# Designing a minibinder for a bacterial peptidyl-prolyl isomerase

The target is a bacterial peptidyl-prolyl cis-trans isomerase, an enzyme that speeds rotation about the peptide bond preceding proline.

Target sequence: MSIVTTDSGLTYEDVTVGEGAEAVADKTVSVHYTGWLTDGQKFDSSKDRDDPFAFVLGGAMVIKGWDEGVQGMKVGGVRRLTIPQQLGYGARGAGGVIPSNATLVFEVELLDV

The binder is a helical miniprotein of 79 residues.

Starting sequence: MSNELLKQFVVLAEEYVKRMERDIKRGEIQPYYEFIYETFKSLREEVVARAEEWGLEKEDVEKLVKYYNRLKELYEMIQ

Computed backbone of the complex, before any changes:
């Protein structure tokens, strides 16, 4: 088990290392995720909706912490991301569910590349 | 931007139109929809401005614009 903190301030840990295709920039990836605030309050989960989330990696379709943190995952893997506010929703927050300047915790499962 | 990447964005723009339409009917607005709208707003501007420079296929540029216009309409409904 290793916890990595990158130059951006992103912290991540591979909960499970996948064996499949690697997530690289400019590829469409599909994930399941659960997101929490640092007090443990869950604010979103694609699993609760059974609704995988797809995006172009590195395409700025998601918060910066995801575009950085999903890089290098392999299909079947689960990665925990701790995302400081500058890589998340910043001072603005999101839709009344993510407060200003929130640090976010996600578990992201890579389903497909 | 390549045509291959543009096609990927077009597919995703359509998918998020469908999800947003579904979720509005259910009253289940997701926190990431603002970010999706803002992303496609910026993407549409750049794609339209540089389509000729990048050799982008007219059909796919038009699809992106169409889906963006629908995303904008839907996003304004939840404001």
């Amino acid at each position: 088990m290793s916890i990595v903190t990158t130059d951006s301030g992103l912290t991540y840990e591979d909960v499970t290392v996948g064996e499949g295709a690697e997530a690289v920039a400019d590829k469409t990836v599909s994930v399941h995720y659960t997101g929490w605030l640092t007090d443990g309050q869950k604010f979103d989960s694609s699993k609760d909706r059974d609704d995988p989330f797809a995006f172009v990696l590195g395409g700025a379709m998601v918060i910066k912490g995801w575009d950085e943190g999903v890089q290098g995952m392999k299909v079947g893997g689960v990665r925990r991301l701790t995302i400081p506010q500058q890589l998340g929703y910043g001072a603005r927050g999101a839709g009344g569910v993510i407060p200003s300047n929130a640090t976010l915790v996600f578990e992201v499962e890579l389903l497909d590349v | 931007m390549s045509n291959e990447l543009l096609k990927q964005f077009v597919v995703l723009a359509e998918e998020y139109v469908k999800r947003m339409e579904r979720d509005i009917k259910r009253g289940e607005i997701q926190p990431y929809y603002e970010f999706i709208y803002e992303t496609f707003k910026s993407l549409r501007e750049e794609v339209v401005a540089r389509a000729e420079e990048w050799g982008l296929e007219k059909e796919d540029v038009e699809k992106l614009v169409k889906y963006y216009n629908r995303l904008k309409e839907l996003y304004e409904m939840i404001q």

The site on the target spans strands, loops and nearby helical turns. It mixes nonpolar side chains, such as F53, V56 and M61, with charged ones, such as D26, D51 and R92. The binder faces it with helix 1, helix 2 and the loop between them.

All structures and binding outcomes here are computed predictions, not measurements. Each round makes one swap in the running best and is judged against it.

## Round 1: F to R at position 35

Binder F35, in helix 2, rests against target M61, V62 and I63. What happens to predicted affinity when arginine replaces it?

Result: Predicted affinity rises, and this variant becomes the running best. R35 touches the same residues, so the contacts do not explain the gain. The spot may suit a side chain that combines packing surface with polar atoms.

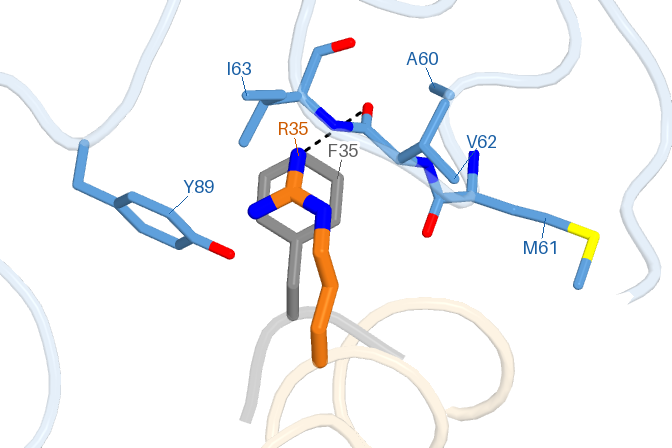
F to R at position 35, with the old side chain in gray, the new one in orange, and target residues including M61, V62 and I63 in blue. The close-ups each come from a single predicted structure, whose polar contacts are dashed; some don't hold up in repeat predictions, and the text doesn't count them.

## Round 2: R to M at position 19

Binder R19, in helix 1, forms a salt bridge with target D51 and a hydrogen bond to the backbone of target P52. Does methionine here hurt predicted binding?

Result: Yes, it hurts predicted binding badly, and R19 stays. The variant has no reliable placement on the target. Methionine is long and flexible but lacks a charge and a hydrogen-bond donor, which probably accounts for the loss.

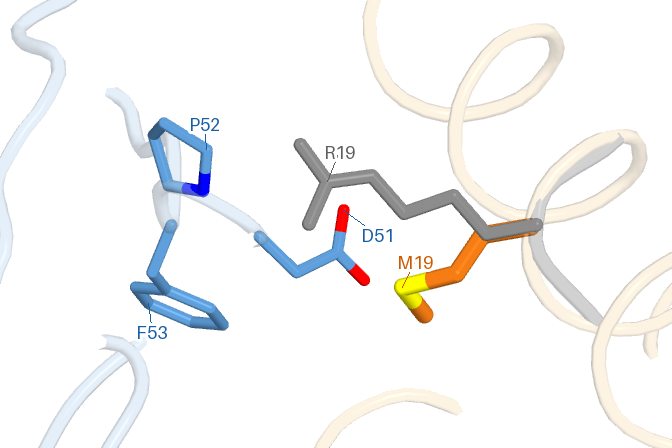
R to M at position 19, overlaid on the earlier design's pose, with target D51, P52 and F53.

## Round 3: Q to F at position 8

Binder Q8, in helix 1, hydrogen-bonds to the backbone of target D26 and T28 and to the T28 side chain. Does phenylalanine make this a better binder in the prediction?

Result: No, a far worse one is predicted, and the swap is dropped. No convincing complex emerges. A phenyl ring cannot replace the amide's hydrogen bonds, which likely help locate helix 1.

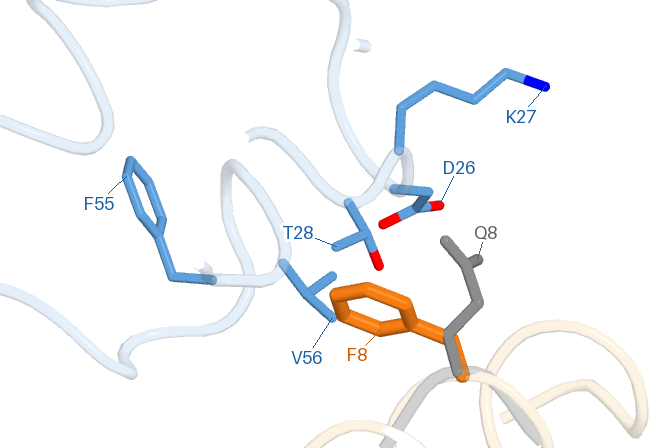
Q to F at position 8, overlaid on the earlier pose, with target D26, K27 and T28.

## Round 4: L to W at position 12

Binder L12, in helix 1, nestles among target T28, A54, F55 and M61. Would the tryptophan variant hurt the binder's modelled grip?

Result: Yes, it would greatly weaken predicted binding, so L12 remains. The binder's position becomes uncertain. Tryptophan is also hydrophobic, but its double ring is probably too large for this space.

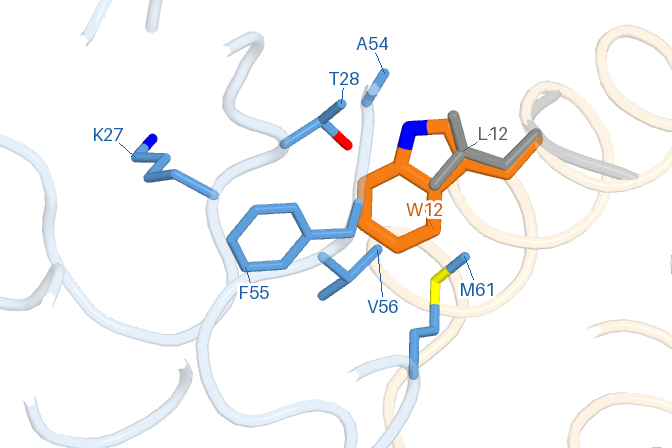
L to W at position 12, overlaid on the earlier pose, with target T28, A54, F55 and M61.

## Round 5: R to K at position 19

Binder R19 pairs with target D51 and bonds to the backbone of target P52. What happens to computed affinity when lysine is introduced?

Result: Computed affinity falls, and arginine is retained. K19 makes both interactions, so the contacts leave the drop unexplained. Positive charge may be why lysine fares better than methionine, while arginine's broad, flat tip may offer better bonding geometry.

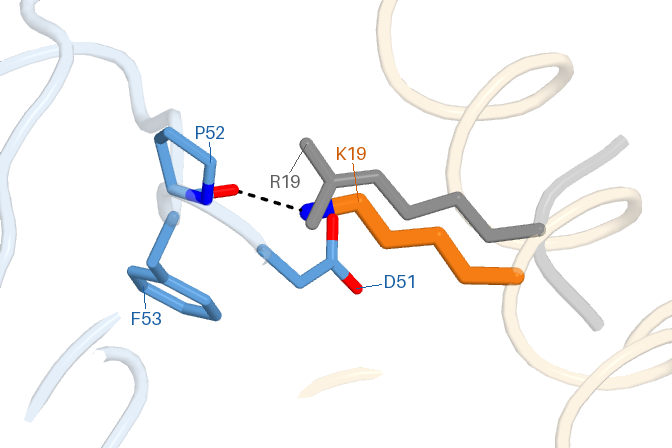
R to K at position 19, with target D51, P52 and F53.

## Round 6: Y to E at position 32

Binder Y32, in helix 2, lies against target F53. Does glutamate here hurt predicted binding?

Result: Yes, predicted binding suffers severely, and Y32 stays. The model finds no dependable binding arrangement. The likely cost is losing aromatic packing while placing a negative charge beside a nonpolar ring.

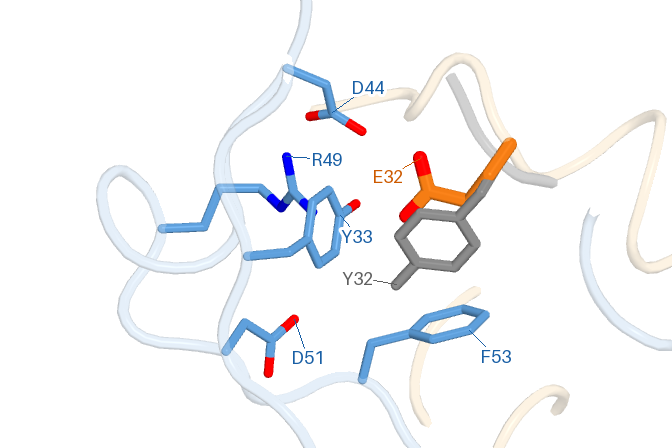
Y to E at position 32, overlaid on the earlier pose, with target D44, R49, D51 and F53.

## Round 7: Y to N at position 16

Binder Y16, in helix 1, contacts target F53 and M61 and hydrogen-bonds to the backbone of target A54. Does asparagine make this a better predicted binder?

Result: Yes, it does in the model, and N16 joins the running best. It only grazes target F53 and M61, while binder I36 gains contact with M61. Removing the large ring may let neighboring side chains settle better, outweighing the lost interactions.

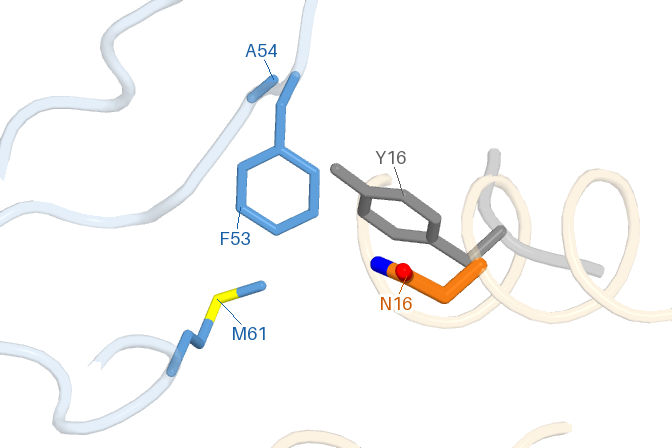
Y to N at position 16, with target F53, A54 and M61.

## Round 8: P to Y at position 31

Binder P31, in the connecting loop, touches target D44. Would the tyrosine variant hurt the binder's predicted grip?

Result: No, it is predicted to improve it greatly, and the swap is carried forward. Y31 fits against target F43, D44, Y89, A94, V97 and I98 and hydrogen-bonds to D44. Tyrosine appears to fill a largely hydrophobic pocket beyond proline's reach while also satisfying a polar partner.

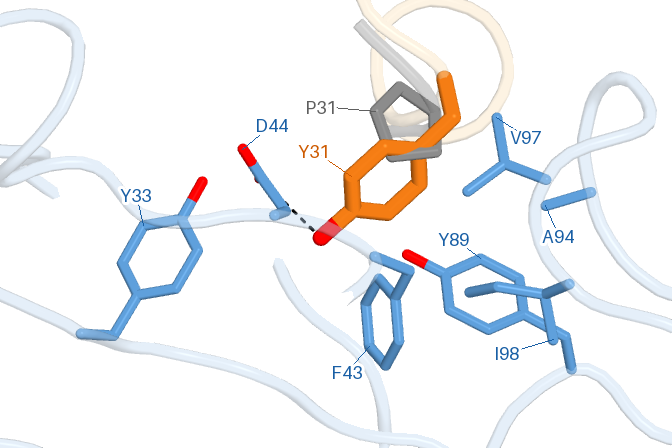
P to Y at position 31, with target F43, D44, Y89, A94, V97 and I98.

## Round 9: E to V at position 34

Binder E34, in helix 2, forms a salt bridge with target R92. What happens to predicted affinity when valine takes its place?

Result: Predicted affinity falls, so E34 is kept. V34 merely brushes target Y89, and binder R35 loses contact with target I63. Losing the charge pair is the likeliest cause, though looser packing next door may contribute.

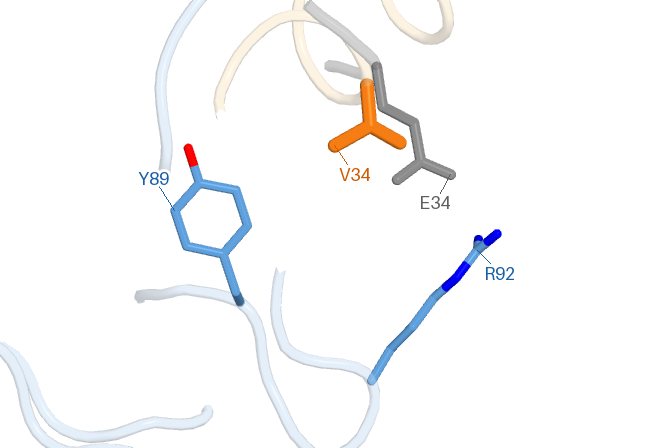
E to V at position 34, with target Y89 and R92.

## Round 10: F to Y at position 9

Binder F9, in helix 1, leans on target V56 and M61. Does tyrosine here hurt modelled binding?

Result: No, modelled binding is essentially unchanged, and the running best keeps F9. Y9 touches the same residues, suggesting that the ring is what matters. A salt bridge between binder E38 and target R92 disappears without evident cost.

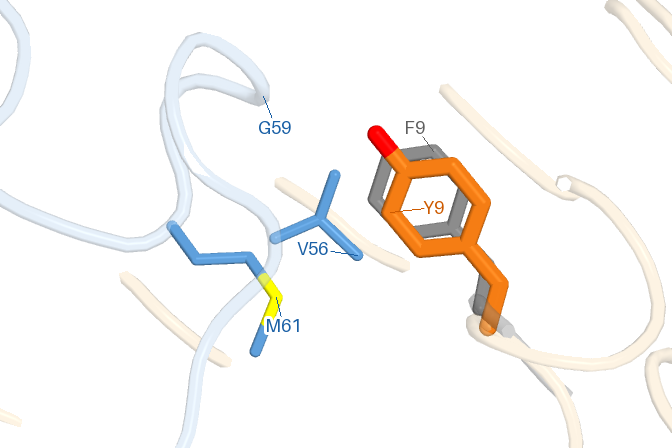
F to Y at position 9, with target V56, G59 and M61.

## Round 11: Y to N at position 31

Binder Y31 occupies the pocket around target F43, Y89 and I98 and bonds to target D44. Does asparagine make this a better predicted binder?

Result: No, a much worse one is expected, and Y31 stays. N31 only skims target G95 and V97, and binder E38 loses its bridge to target R92. Asparagine can form hydrogen bonds but seems too small to fill the pocket.

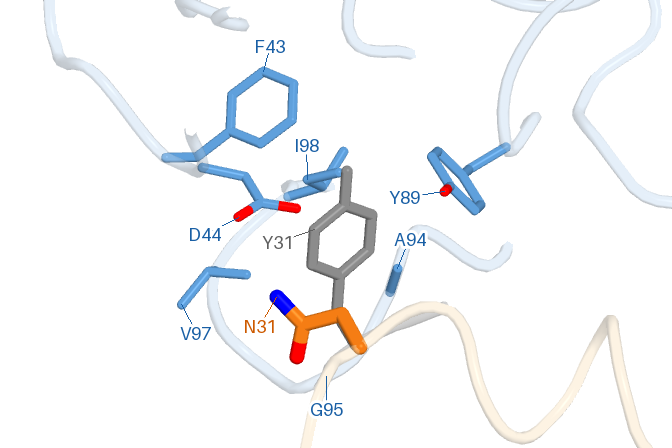
Y to N at position 31, with target F43, D44, Y89, G95 and V97.

## Round 12: Y to K at position 31

Binder Y31 supplies both a ring for the target's pocket and a hydrogen bond to target D44. Would the lysine variant hurt the computed grip?

Result: Yes, it would sharply weaken computed binding, and it is set aside. The binder cannot be placed with confidence. Lysine has reach, but a slender, charged chain probably suits these mostly nonpolar walls poorly.

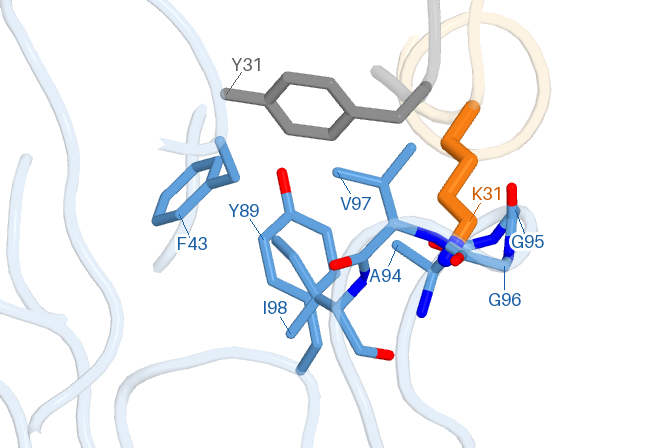
Y to K at position 31, overlaid on the earlier pose, with target F43, Y89, V97 and I98.

## Round 13: F to T at position 9

The ring of binder F9 meets target V56 and M61. What happens to predicted affinity when threonine is introduced?

Result: Predicted affinity falls steeply, and F9 remains. T9 scarcely reaches target M61. Binder L5 and Q8 lose interactions with target D26, and binder L12 parts from target T28. Binder R35 gains hydrogen bonds to the target backbone at A60 and V62, but these do not compensate. A large ring at position 9 seems to keep this stretch of helix 1 seated.

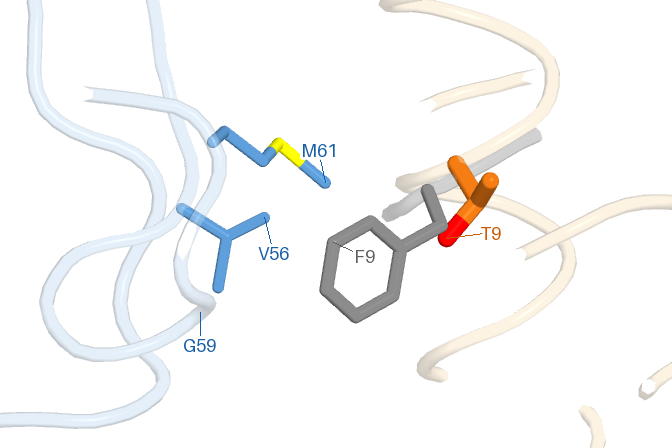
F to T at position 9, with target V56, G59 and M61.

## Round 14: L to Y at position 12

Binder L12 now sits among target T28, A54, F55, V56 and M61. Does tyrosine make this a better binder in the model?

Result: No, a far worse one is predicted, so leucine stays. No trustworthy bound structure results. As with tryptophan, a bulky aromatic side chain probably overfills the space.

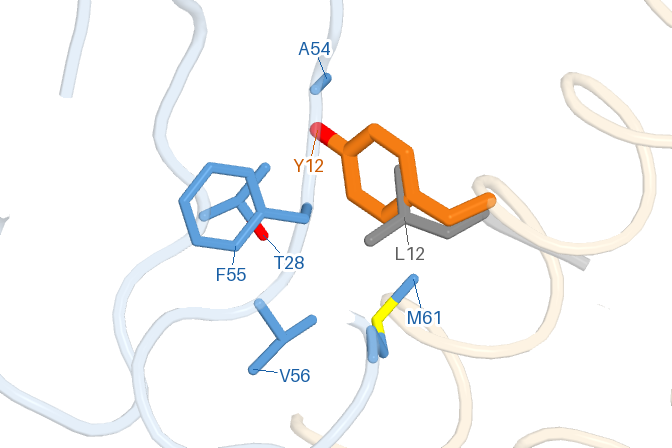
L to Y at position 12, with target T28, A54, F55, V56 and M61.

## Round 15: R to H at position 35

Binder R35 lies along target M61, V62 and I63. Would the histidine variant hurt the predicted grip?

Result: No, binding is expected to hold steady, and the running best keeps R35. H35 loses target I63 but still touches M61 and V62, and it hydrogen-bonds to the target backbone at A60 and V62. The new bonds may offset the reduced packing.

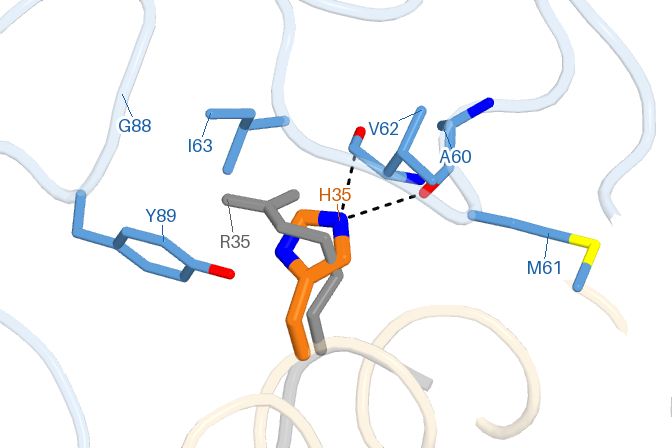
R to H at position 35, with target A60, M61, V62 and I63.

## Round 16: Q to H at position 8

Binder Q8 hydrogen-bonds with target D26 and T28. What happens to modelled affinity when histidine replaces it?

Result: Modelled affinity drops a long way, and Q8 is retained. The binding arrangement is left in doubt. Histidine can form hydrogen bonds yet fares badly, as phenylalanine does, suggesting that glutamine's reach and amide geometry matter.

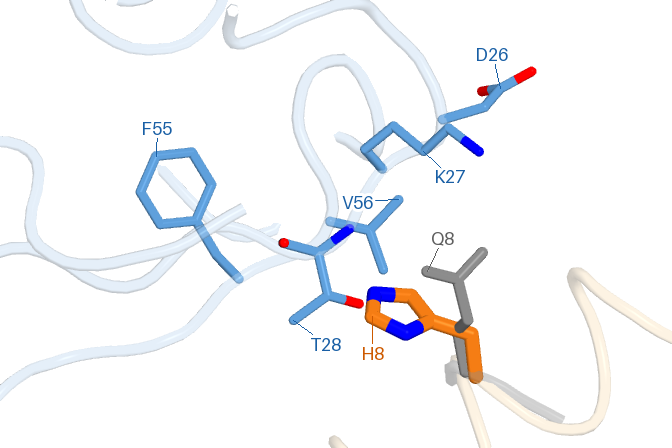
Q to H at position 8, overlaid on the earlier pose, with target D26, K27 and T28.

## Round 17: R to L at position 19

Binder R19 engages target D51 and the backbone of target P52. Does leucine here hurt predicted binding?

Result: Yes, it hurts predicted binding greatly, and the swap is dropped. L19 makes no consistent contact with the target. Binder Q30 loses its hydrogen bond to target R49, while binder Y31 and T39 lose packing against target I98 and A60, respectively. The charged anchor appears to steady the wider interface.

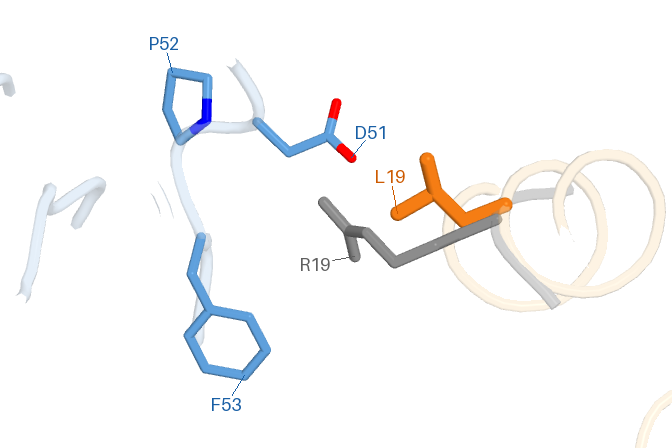
R to L at position 19, with target D51, P52 and F53.

## The best design overall

The best design carries F to R at position 35, Y to N at position 16 and P to Y at position 31. It is predicted to bind far better than the start, and its interface is modelled with confidence.

Final sequence: MSNELLKQFVVLAEENVKRMERDIKRGEIQYYYERIYETFKSLREEVVARAEEWGLEKEDVEKLVKYYNRLKELYEMIQ

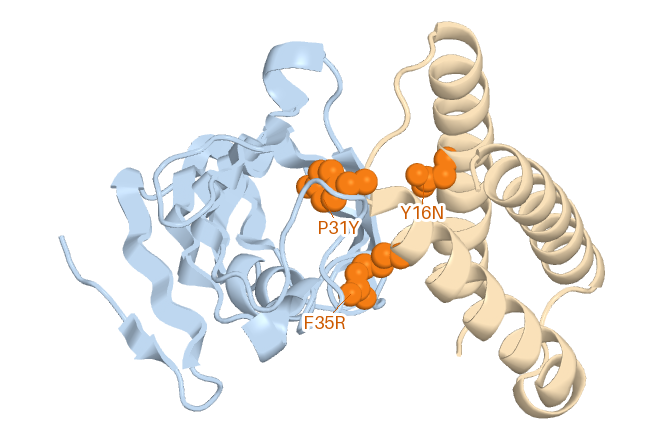
The whole final complex, with the target in pale blue, the binder in pale orange and side chains that differ from the start as orange spheres.

## What this target wants from a binder

The predictions favor side chains matched in size to the target's nonpolar surfaces. Tyrosine at binder position 31 brings the largest gain, reaching into the pocket around target F43, Y89 and I98 and bonding to D44. Position 9 favors an aromatic ring, F or Y, against target V56 and M61. Position 12 favors leucine, and position 32 favors tyrosine over glutamate beside target F53.

They also favor specific polar anchors on the binder: Q8 for target D26 and T28, R19 for target D51 and P52, and E34 for target R92. Binder position 35 is more tolerant, with arginine and histidine about equal, and position 16 does better with a small asparagine than with tyrosine.

The swaps to avoid, by these predictions, put rings at binder position 8, bulky aromatics at 12, small polar residues at 9 or 31, or charges in place of the rings at 31 or 32. Removing the charge at 19 or 34 is also costly, and even lysine at 19 falls short of arginine.